# Tuning a minibinder against a bacterial DUF1778 protein

The surface this binder covered, on a bacterial DUF1778 domain-containing protein, ran from a helical patch of acidic and hydrophobic side chains, across a proline-containing loop, to a largely hydrophobic face of the C-terminal helix.

Target sequence: MATTVNFTGAVDRDLLKRAKIIAAKTDTSVNALFNAELRHLVETFEAAEATGNQNYRRLLDFSLGRLAGDEAMRALGIDSEEDLFLLMAQAHLPMPRLPDAVTGDMVEQLKSLAG

Starting binder, 73 residues: MSIKERLKEELKEEIEFLLEEDEDISLPEAVVYASNYLFFPELQRRFFRNYKKFLKRYGSGGSIDEIVDYLFQ

This is the structural model for those sequences.
């Protein structure tokens, strides 16, 4: 049995709301879902390193925002954004996200135009 | 159904979900948040530019279907 420790972090509000719905539907907890996803990330990364599989590492770098989409596509040997989306879904990796300040500014500009 | 068409449907469904679940959210907010949830920054920036163009040309009365189709151009 592994020893657990408490972790405190900020979470996207909508993401947490959706995670609570999933937890309720699957009769589990948000904490259990979080630990399962973290385990998946760690174990998948370690397995990819052990086999020399560079594709997962490239997808992870993209997920973390360390590669732009065109850089990731070149590294993976693919030529479409749709293929990149599929590879990320297959790897169970979240898309990289724009900072909240950037999306907030986008919303303000669009609301001003919508009037 | 093509991958592009599936992605359009996912975006439409996410926008509709956000509007249904949050009574205070505006359509522009739902579009930005849904695209940020589903897609990566380069595509999200393209959608932002296209949505601005849509609003300038056609105004705020467009349907979700019309908006999403325009975003993917």
């Amino acid at each position: 049995m592994a020893t657990t420790v408490n972790f405190t972090g900020a979470v996207d509000r909508d993401l947490l709301k959706r995670a609570k719905i999933i937890a309720a539907k699957t009769d589990t907890s948000v904490n259990a879902l979080f630990n399962a996803e973290l385990r998946h990330l760690v174990e998948t990364f370690e397995a990819a390193e052990a086999t020399g599989n560079q594709n997962y590492r490239r997808l992870l770098d993209f997920s973390l925002g360390r590669l732009a989409g065109d850089e990731a596509m070149r590294a993976l040997g693919i030529d479409s954004e749709e293929d990149l989306f599929l590879l990320m879904a297959q790897a169970h990796l979240p898309m990289p996200r724009l900072p909240d300040a950037v999306t907030g500014d986008m919303v303000e500009q669009l609301k001003s135009l919508a009037g | 159904m093509s991958i592009k068409e599936r992605l359009k449907e996912e975006l439409k469904e996410e926008i509709e979900f956000l509007l249904e679940e949050d009574e205070d959210i505006s359509l522009p907010e739902a579009v930005v948040y849904a695209s940020n949830y589903l897609f990566f920054p380069e595509l999200q920036r393209r959608f932002f530019r296209n949505y601005k163009k849509f609003l300038k040309r056609y105004g705020s009365g467009g349907s979700i279907d019309e908006i999403v189709d325009y975003l993917f151009q």

Every structure and binding effect described here was computed, and none was measured. A script chose the mutations, always in the binder, and applied each set to the running best.

## Round 1: Leu18Lys + Pro41Val + Phe48Val

This variant was predicted to bind far less strongly than the starting design and was dropped. It could not be placed reliably on the target. Pro41 had rested on target Pro96 and Leu98, and Phe48 on target Met106, Gln109 and Leu110, while Leu18 had no steady contact. Shrinking Phe48 plausibly removed useful packing, but any of the three mutations could have been responsible.

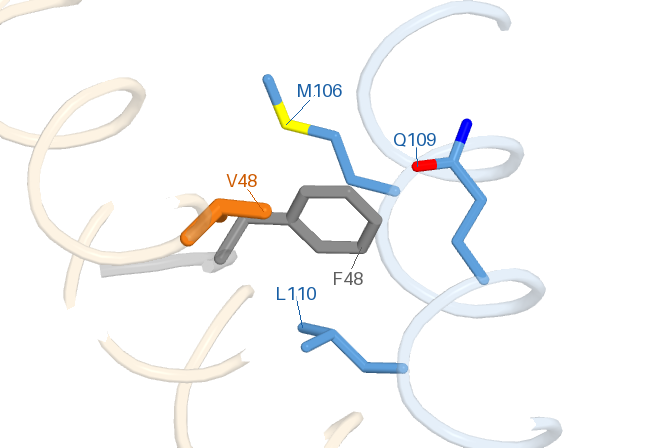
Phe48Val by target Met106, Gln109 and Leu110, with the old side chain gray, the new one orange and target residues blue. Only one of the repeated predictions is pictured each time, with dashes for its possible hydrogen bonds; some don't hold up in repeat predictions, and the text doesn't count them.

## Round 2: Gln44Val + Ser60Tyr

The binder bearing this pair engaged the target more tightly in the model and became the running best. In helix 3, Val44 kept the glutamine's contact with target Leu98 and added Met106, both natural partners for a nonpolar side chain. Tyr60 lay against target Ala114, as the serine had. Binder Phe40 and Leu43 also gained target Phe85.

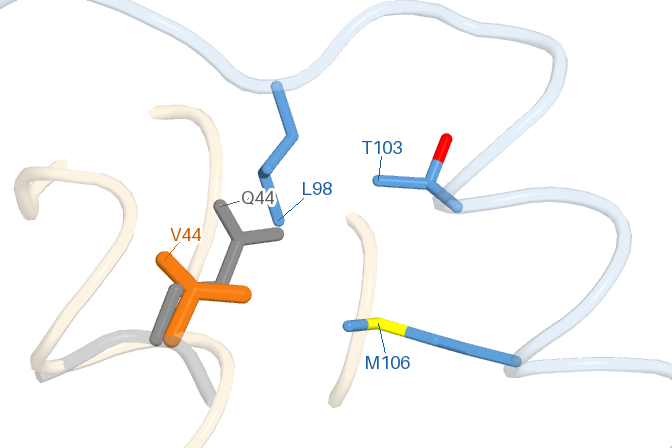
Gln44Val with target Leu98, Thr103 and Met106.

## Round 3: Phe40His + Glu42Asn + Tyr60Ile

My read on this trio was a large predicted loss of affinity, so it went no further. Phe40 had reached a broad target patch including Phe62, Leu84, Phe85, Met95 and Pro96; histidine kept only Phe62 and Pro96. Asn42 lost the glutamate's hydrogen bond to the target backbone, while Ile60 still met target Ala114. Binder residues 3, 7 and 39 also lost contacts around target Glu82 and Phe85.

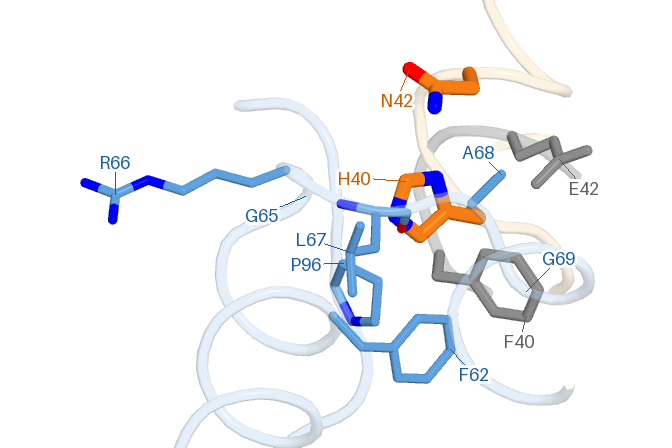
Phe40His and Glu42Asn near target Phe62, Gly65 to Gly69, and Pro96.

## Round 4: Tyr37Asn + Phe39Lys

The predicted outcome was a steep drop in affinity, and neither mutation was kept. No dependable binding arrangement emerged. Tyr37 had bonded to target Arg97 through its backbone, which asparagine could also do. I suspected Lys39 more, since it put a charge where a ring had packed against target Phe85.

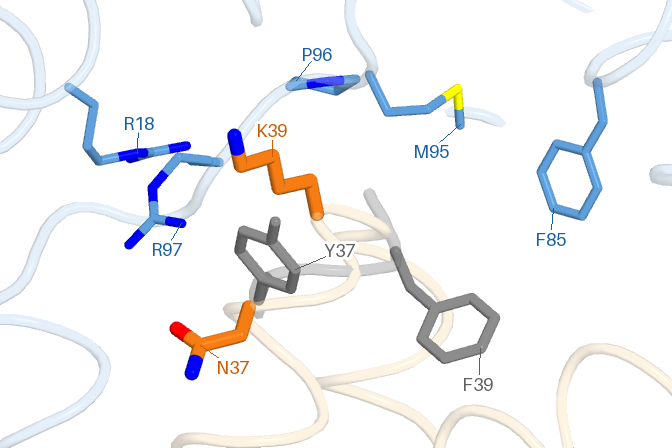
Phe39Lys and Tyr37Asn with target Arg18, Phe85, Met95, Pro96 and Arg97.

## Round 5: Ile3Val + Leu7Met + Lys52Glu

With these mutations, predicted affinity rose, giving a new running best. In helix 1, Val3 retained target Glu82 and Leu86, and the longer, flexible Met7 reached Glu82 as well as Phe85. In helix 3, Glu52 kept target Leu113 but lost Leu110. Methionine's reach may have helped, although binder Phe40 and Leu43 lost target Phe85 and no mutation was tested alone.

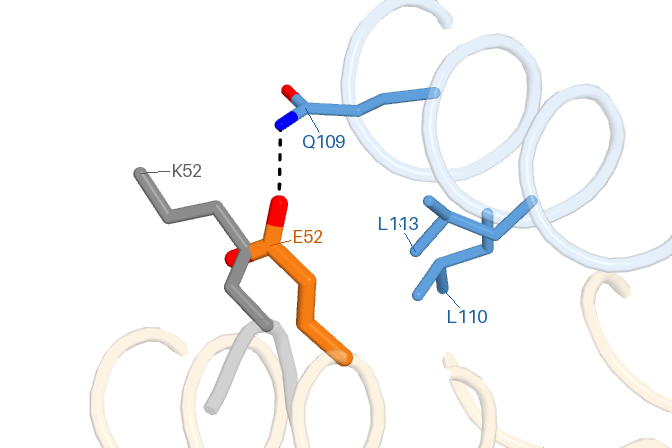
Lys52Glu beside target Gln109, Leu110 and Leu113.

## Round 6: Met7Glu + Glu10Asp + Val44Ala

Modelled binding was much weaker than for the running best, which stayed in place. Glu7 lost target Glu82 and Phe85, Asp10 lost a faint contact with Phe85, and Ala44 only grazed target Leu98. Binder Val3 and Phe39 came away too. A new carboxylate facing an acidic, aromatic patch probably pushed helix 1 off.

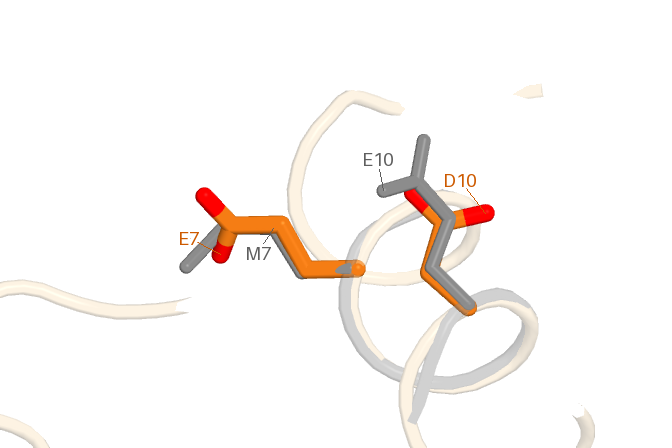
Met7Glu and Glu10Asp, with the old binder overlaid on the new pose and no target residue near enough to draw.

## Round 7: Lys4Arg + Tyr37Ala + Leu55Ala

This binder was predicted to hold the target about as tightly as the running best and was not adopted. Arg4 turned a glancing contact with target Glu82 into a salt bridge. Ala37 kept the backbone bond to target Arg97 without the ring's packing, while Ala55 lost target Leu110 and hardly reached Leu113. Gains and losses may have cancelled.

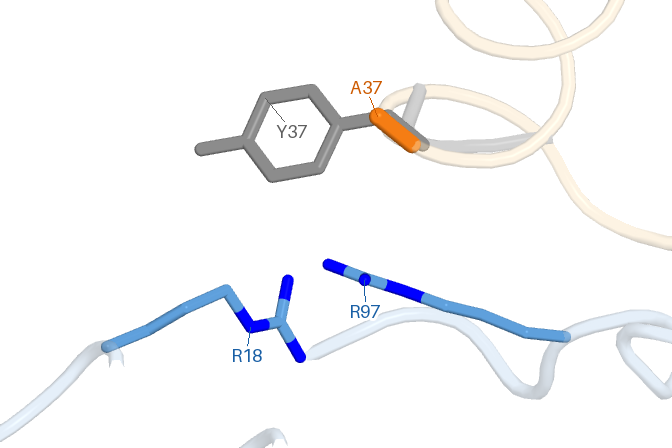
Tyr37Ala with target Arg18 and Arg97.

## Round 8: Glu29Ala + Tyr51Arg

I read this pair as a large computed loss of affinity, and it was discarded. Ala29, in helix 2, still touched target Val107 but lost the salt bridge to Lys111. Arg51 packed against target Leu110 and Leu113, placing a charge on a greasy surface. Removing an acid while adding a base may also have been unfavorable near Lys111.

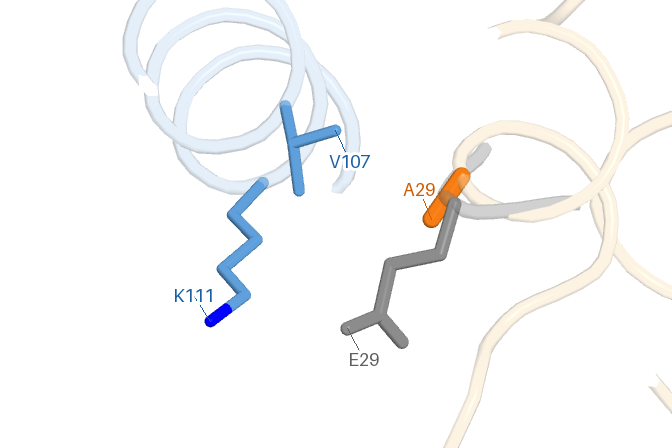
Glu29Ala with target Val107 and Lys111.

## Round 9: Lys4Asn + Phe39Met + Glu52Val

Here the prediction was lower affinity, leaving the running best unchanged. Each replacement kept its target partner: Asn4 brushed Glu82, Met39 met Phe85 and Val52 met Leu113. Binder Met7 lost target Glu82, though other contacts appeared. The contacts explained little, but methionine may have matched Phe85 less well than an aromatic ring.

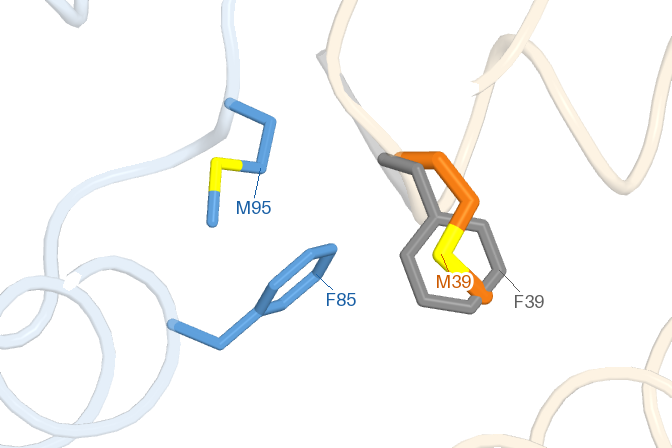
Phe39Met with target Phe85 and Met95.

## Round 10: Tyr51Thr + Lys56Val

Expected affinity stayed put with these two, and they were not carried forward. Thr51 still packed on target Leu110 and Val56 on Leu113. Smaller, uncharged side chains apparently sufficed at these helix 3 positions.

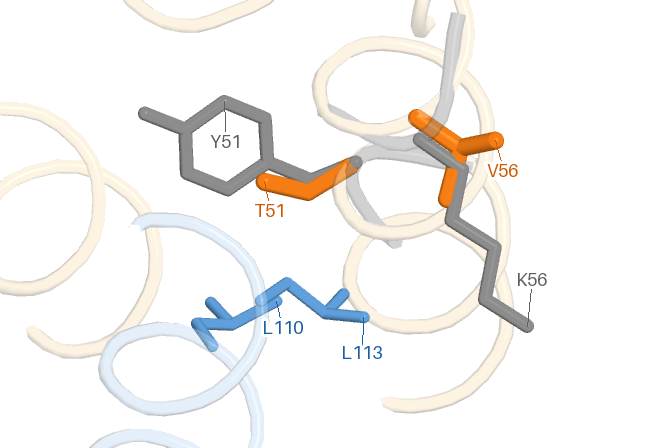
Tyr51Thr and Lys56Val with target Leu110 and Leu113.

## Round 11: Lys4Gln + Tyr37Arg + Glu52Ile

This variant was predicted to bind about as strongly as the running best, which was retained. Gln4 hydrogen-bonded to target Glu82, and Ile52 added target Leu110 to Leu113. Arg37 lost the backbone bond and only skimmed target Arg97, a like charge, perhaps offsetting those additions.

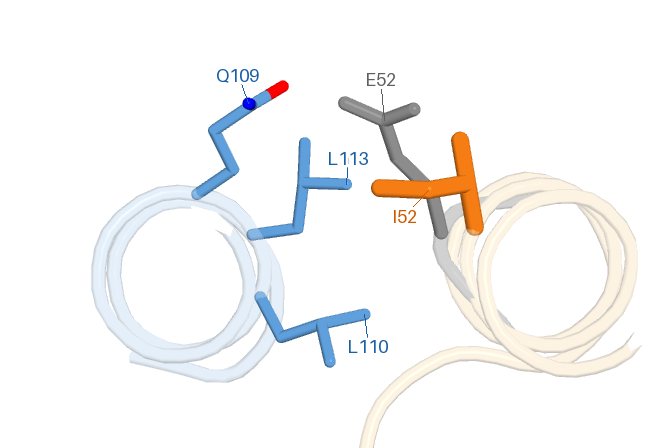
Glu52Ile beside target Gln109, Leu110 and Leu113.

## Round 12: Glu29Val + Phe39Trp

The binder carrying these engaged the target far less tightly in the model and was set aside. Val29 kept target Val107 but gave up the Lys111 salt bridge. Trp39 still met target Phe85, though its bulk may have disturbed the loop, since nearby binder Leu43 lost target Glu81. Either mutation could have been the cause.

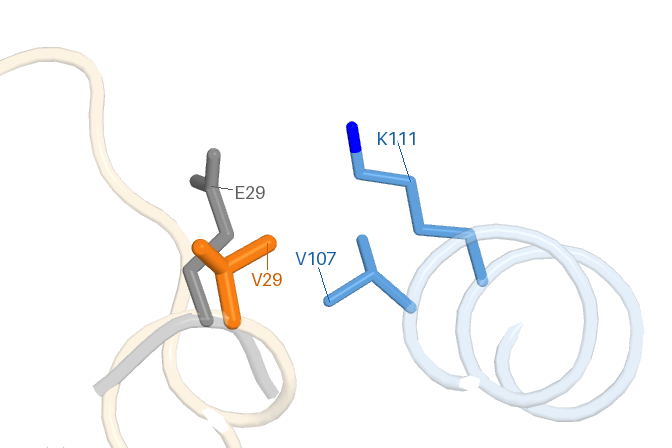
Glu29Val with target Val107 and Lys111.

## Round 13: Tyr33Arg + Tyr37Asn

My read was no real difference in predicted affinity, so the running best stood. Arg33 traded packing on target Val107 for a salt bridge with Asp14. Asn37 kept the backbone bond to target Arg97 and added another hydrogen bond, which strengthened the case against Lys39 in round 4. Binder Glu29 lost its bridge to target Lys111, so that bridge alone seemed insufficient to explain rounds 8 and 12.

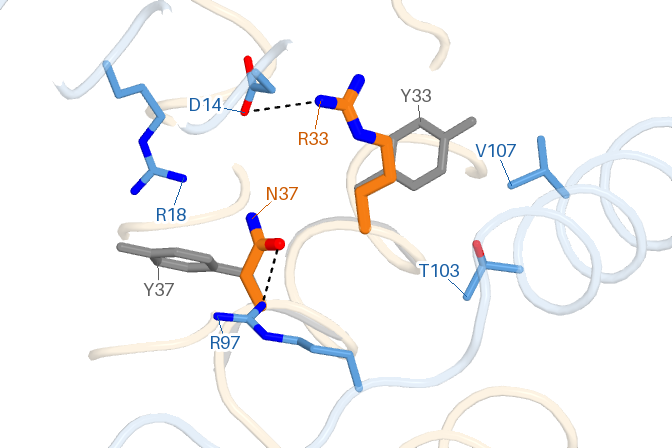
Tyr37Asn and Tyr33Arg with target Asp14, Arg18, Arg97, Thr103 and Val107.

## Round 14: Tyr33Ile + Phe40Ser

The predicted outcome was a gain in affinity, and this became the running best. Ile33 left target Val107 and had no steady partner. Ser40 exchanged the ring's broad packing for a hydrogen bond to target Glu81. Elsewhere, binder Glu14 and Phe17 gained a salt bridge and packing, respectively, with target Arg18, while binder Arg46 lost its bridge to target Glu81. Smaller side chains may have let the binder settle differently, though the credit could not be divided.

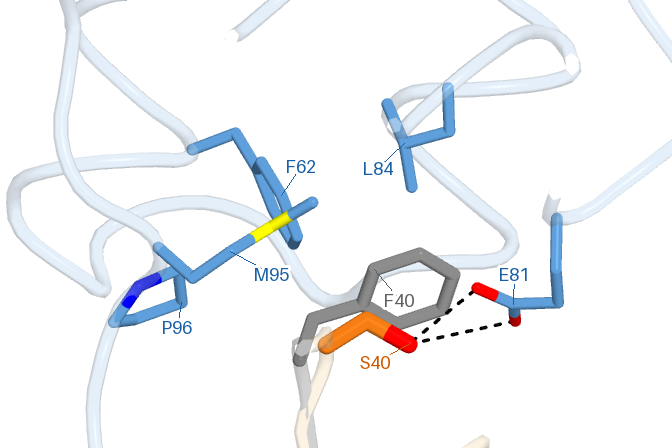
Phe40Ser with target Phe62, Glu81, Leu84, Met95 and Pro96.

## Round 15: Met7Leu + Pro41Ile

With this pair, predicted affinity fell sharply, and both were rejected. Ile41 added target Arg97 to the proline's contacts with Pro96 and Leu98, but the binder shifted. Leu7 lost target Glu82 and Phe85, and binder Val3 and Phe39 also detached. Leucine had reached Phe85 in the starting design, so I suspected the loss of proline's rigidity at the start of helix 3.

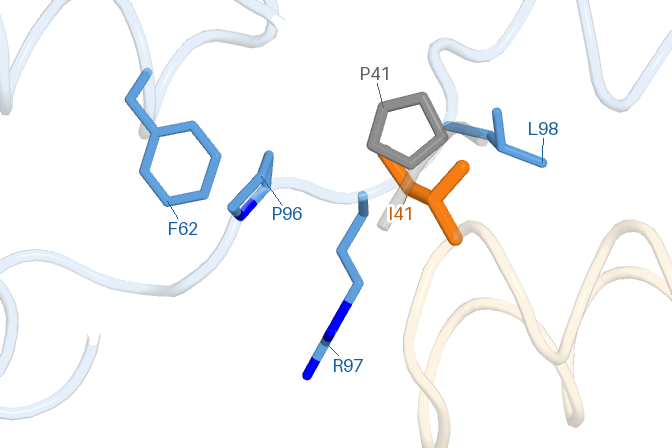
Pro41Ile with target Phe62, Pro96, Arg97 and Leu98.

## Round 16: Val3Lys + Ser40His + Glu42Ser

Computed binding was far weaker than for the running best, so nothing was kept. Lys3 swapped packing on target Glu82 for a salt bridge with Glu81. His40 left Glu81 for target Phe62, Leu67, Ala68 and Pro96, and Ser42 lost the hydrogen bond to target Gly69's backbone. Binder Met7 and Glu14 lost their partners. As in round 3, His40 arrived with the removal of Glu42, leaving their effects entangled.

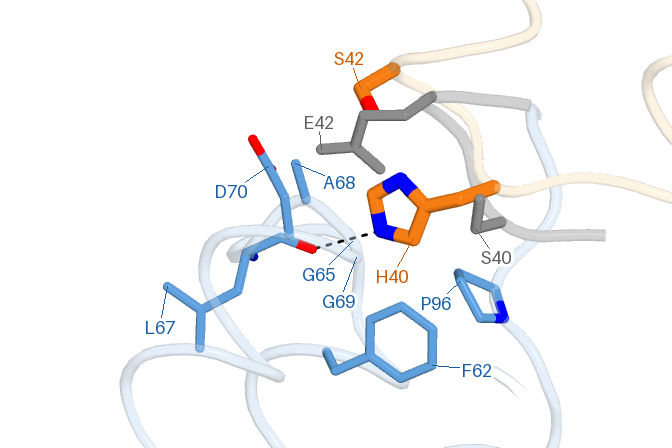
Ser40His and Glu42Ser near target Phe62, Gly65, Leu67 to Asp70, and Pro96.

## Round 17: Arg6Met + Tyr60Pro

This binder was predicted to engage the target about as tightly as the running best and did not replace it. Position 6 stayed marginal, brushing target Leu86 instead of Phe85. Pro60 met target Ala114 as tyrosine had, suggesting that this contact needed no aromatic ring.

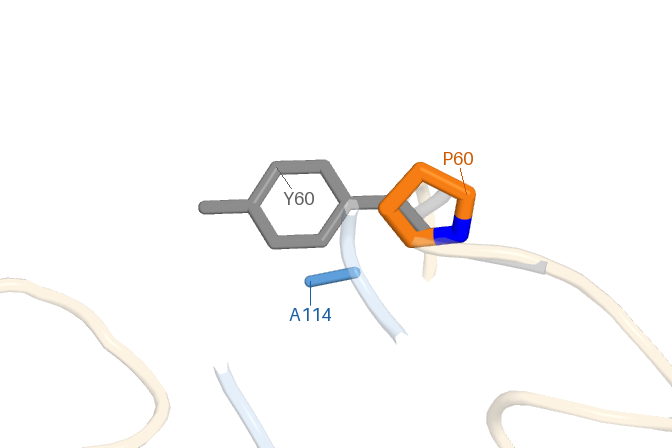
Tyr60Pro beside target Ala114.

## What the predictions favored

The overall best came from round 14 and carried Ile3Val + Leu7Met + Tyr33Ile + Phe40Ser + Gln44Val + Lys52Glu + Ser60Tyr. It had a confidently modelled interface and far better predicted binding than the start.

Final sequence: MSVKERMKEELKEEIEFLLEEDEDISLPEAVVIASNYLFSPELVRRFFRNYEKFLKRYGYGGSIDEIVDYLFQ

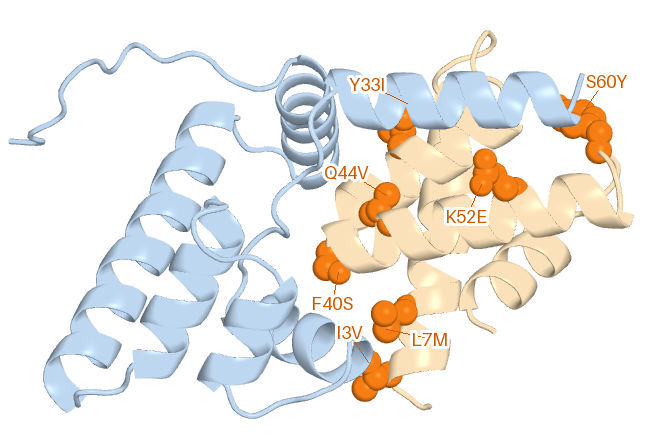
The final complex, with the target pale blue, the binder pale orange and side chains that differ from the start as orange spheres.

The predictions favored nonpolar packing in three places. Binder Met7 and Phe39 covered target Phe85; Pro41 and Val44 covered target Leu98; and Pro28, Val32, Phe48 and Leu55 lined the target's C-terminal helix. Polar contacts complemented these: binder Asn36 and Glu42 bonded to the target backbone, a small Ser40 to target Glu81, and Glu14 and Glu21 paired with target Arg18 and Lys17. Binder positions 37, 56 and 60 appeared tolerant.

Since mutations came in groups, the cautions remained inferences. The predictions argued against charges at binder positions 3, 7, 39 and 51, histidine at 40, and replacing Glu29, Phe39, Pro41, Glu42 or Phe48. Above all, they disfavored changes that loosened the binder around target Glu82 and Phe85, even when new contacts formed elsewhere.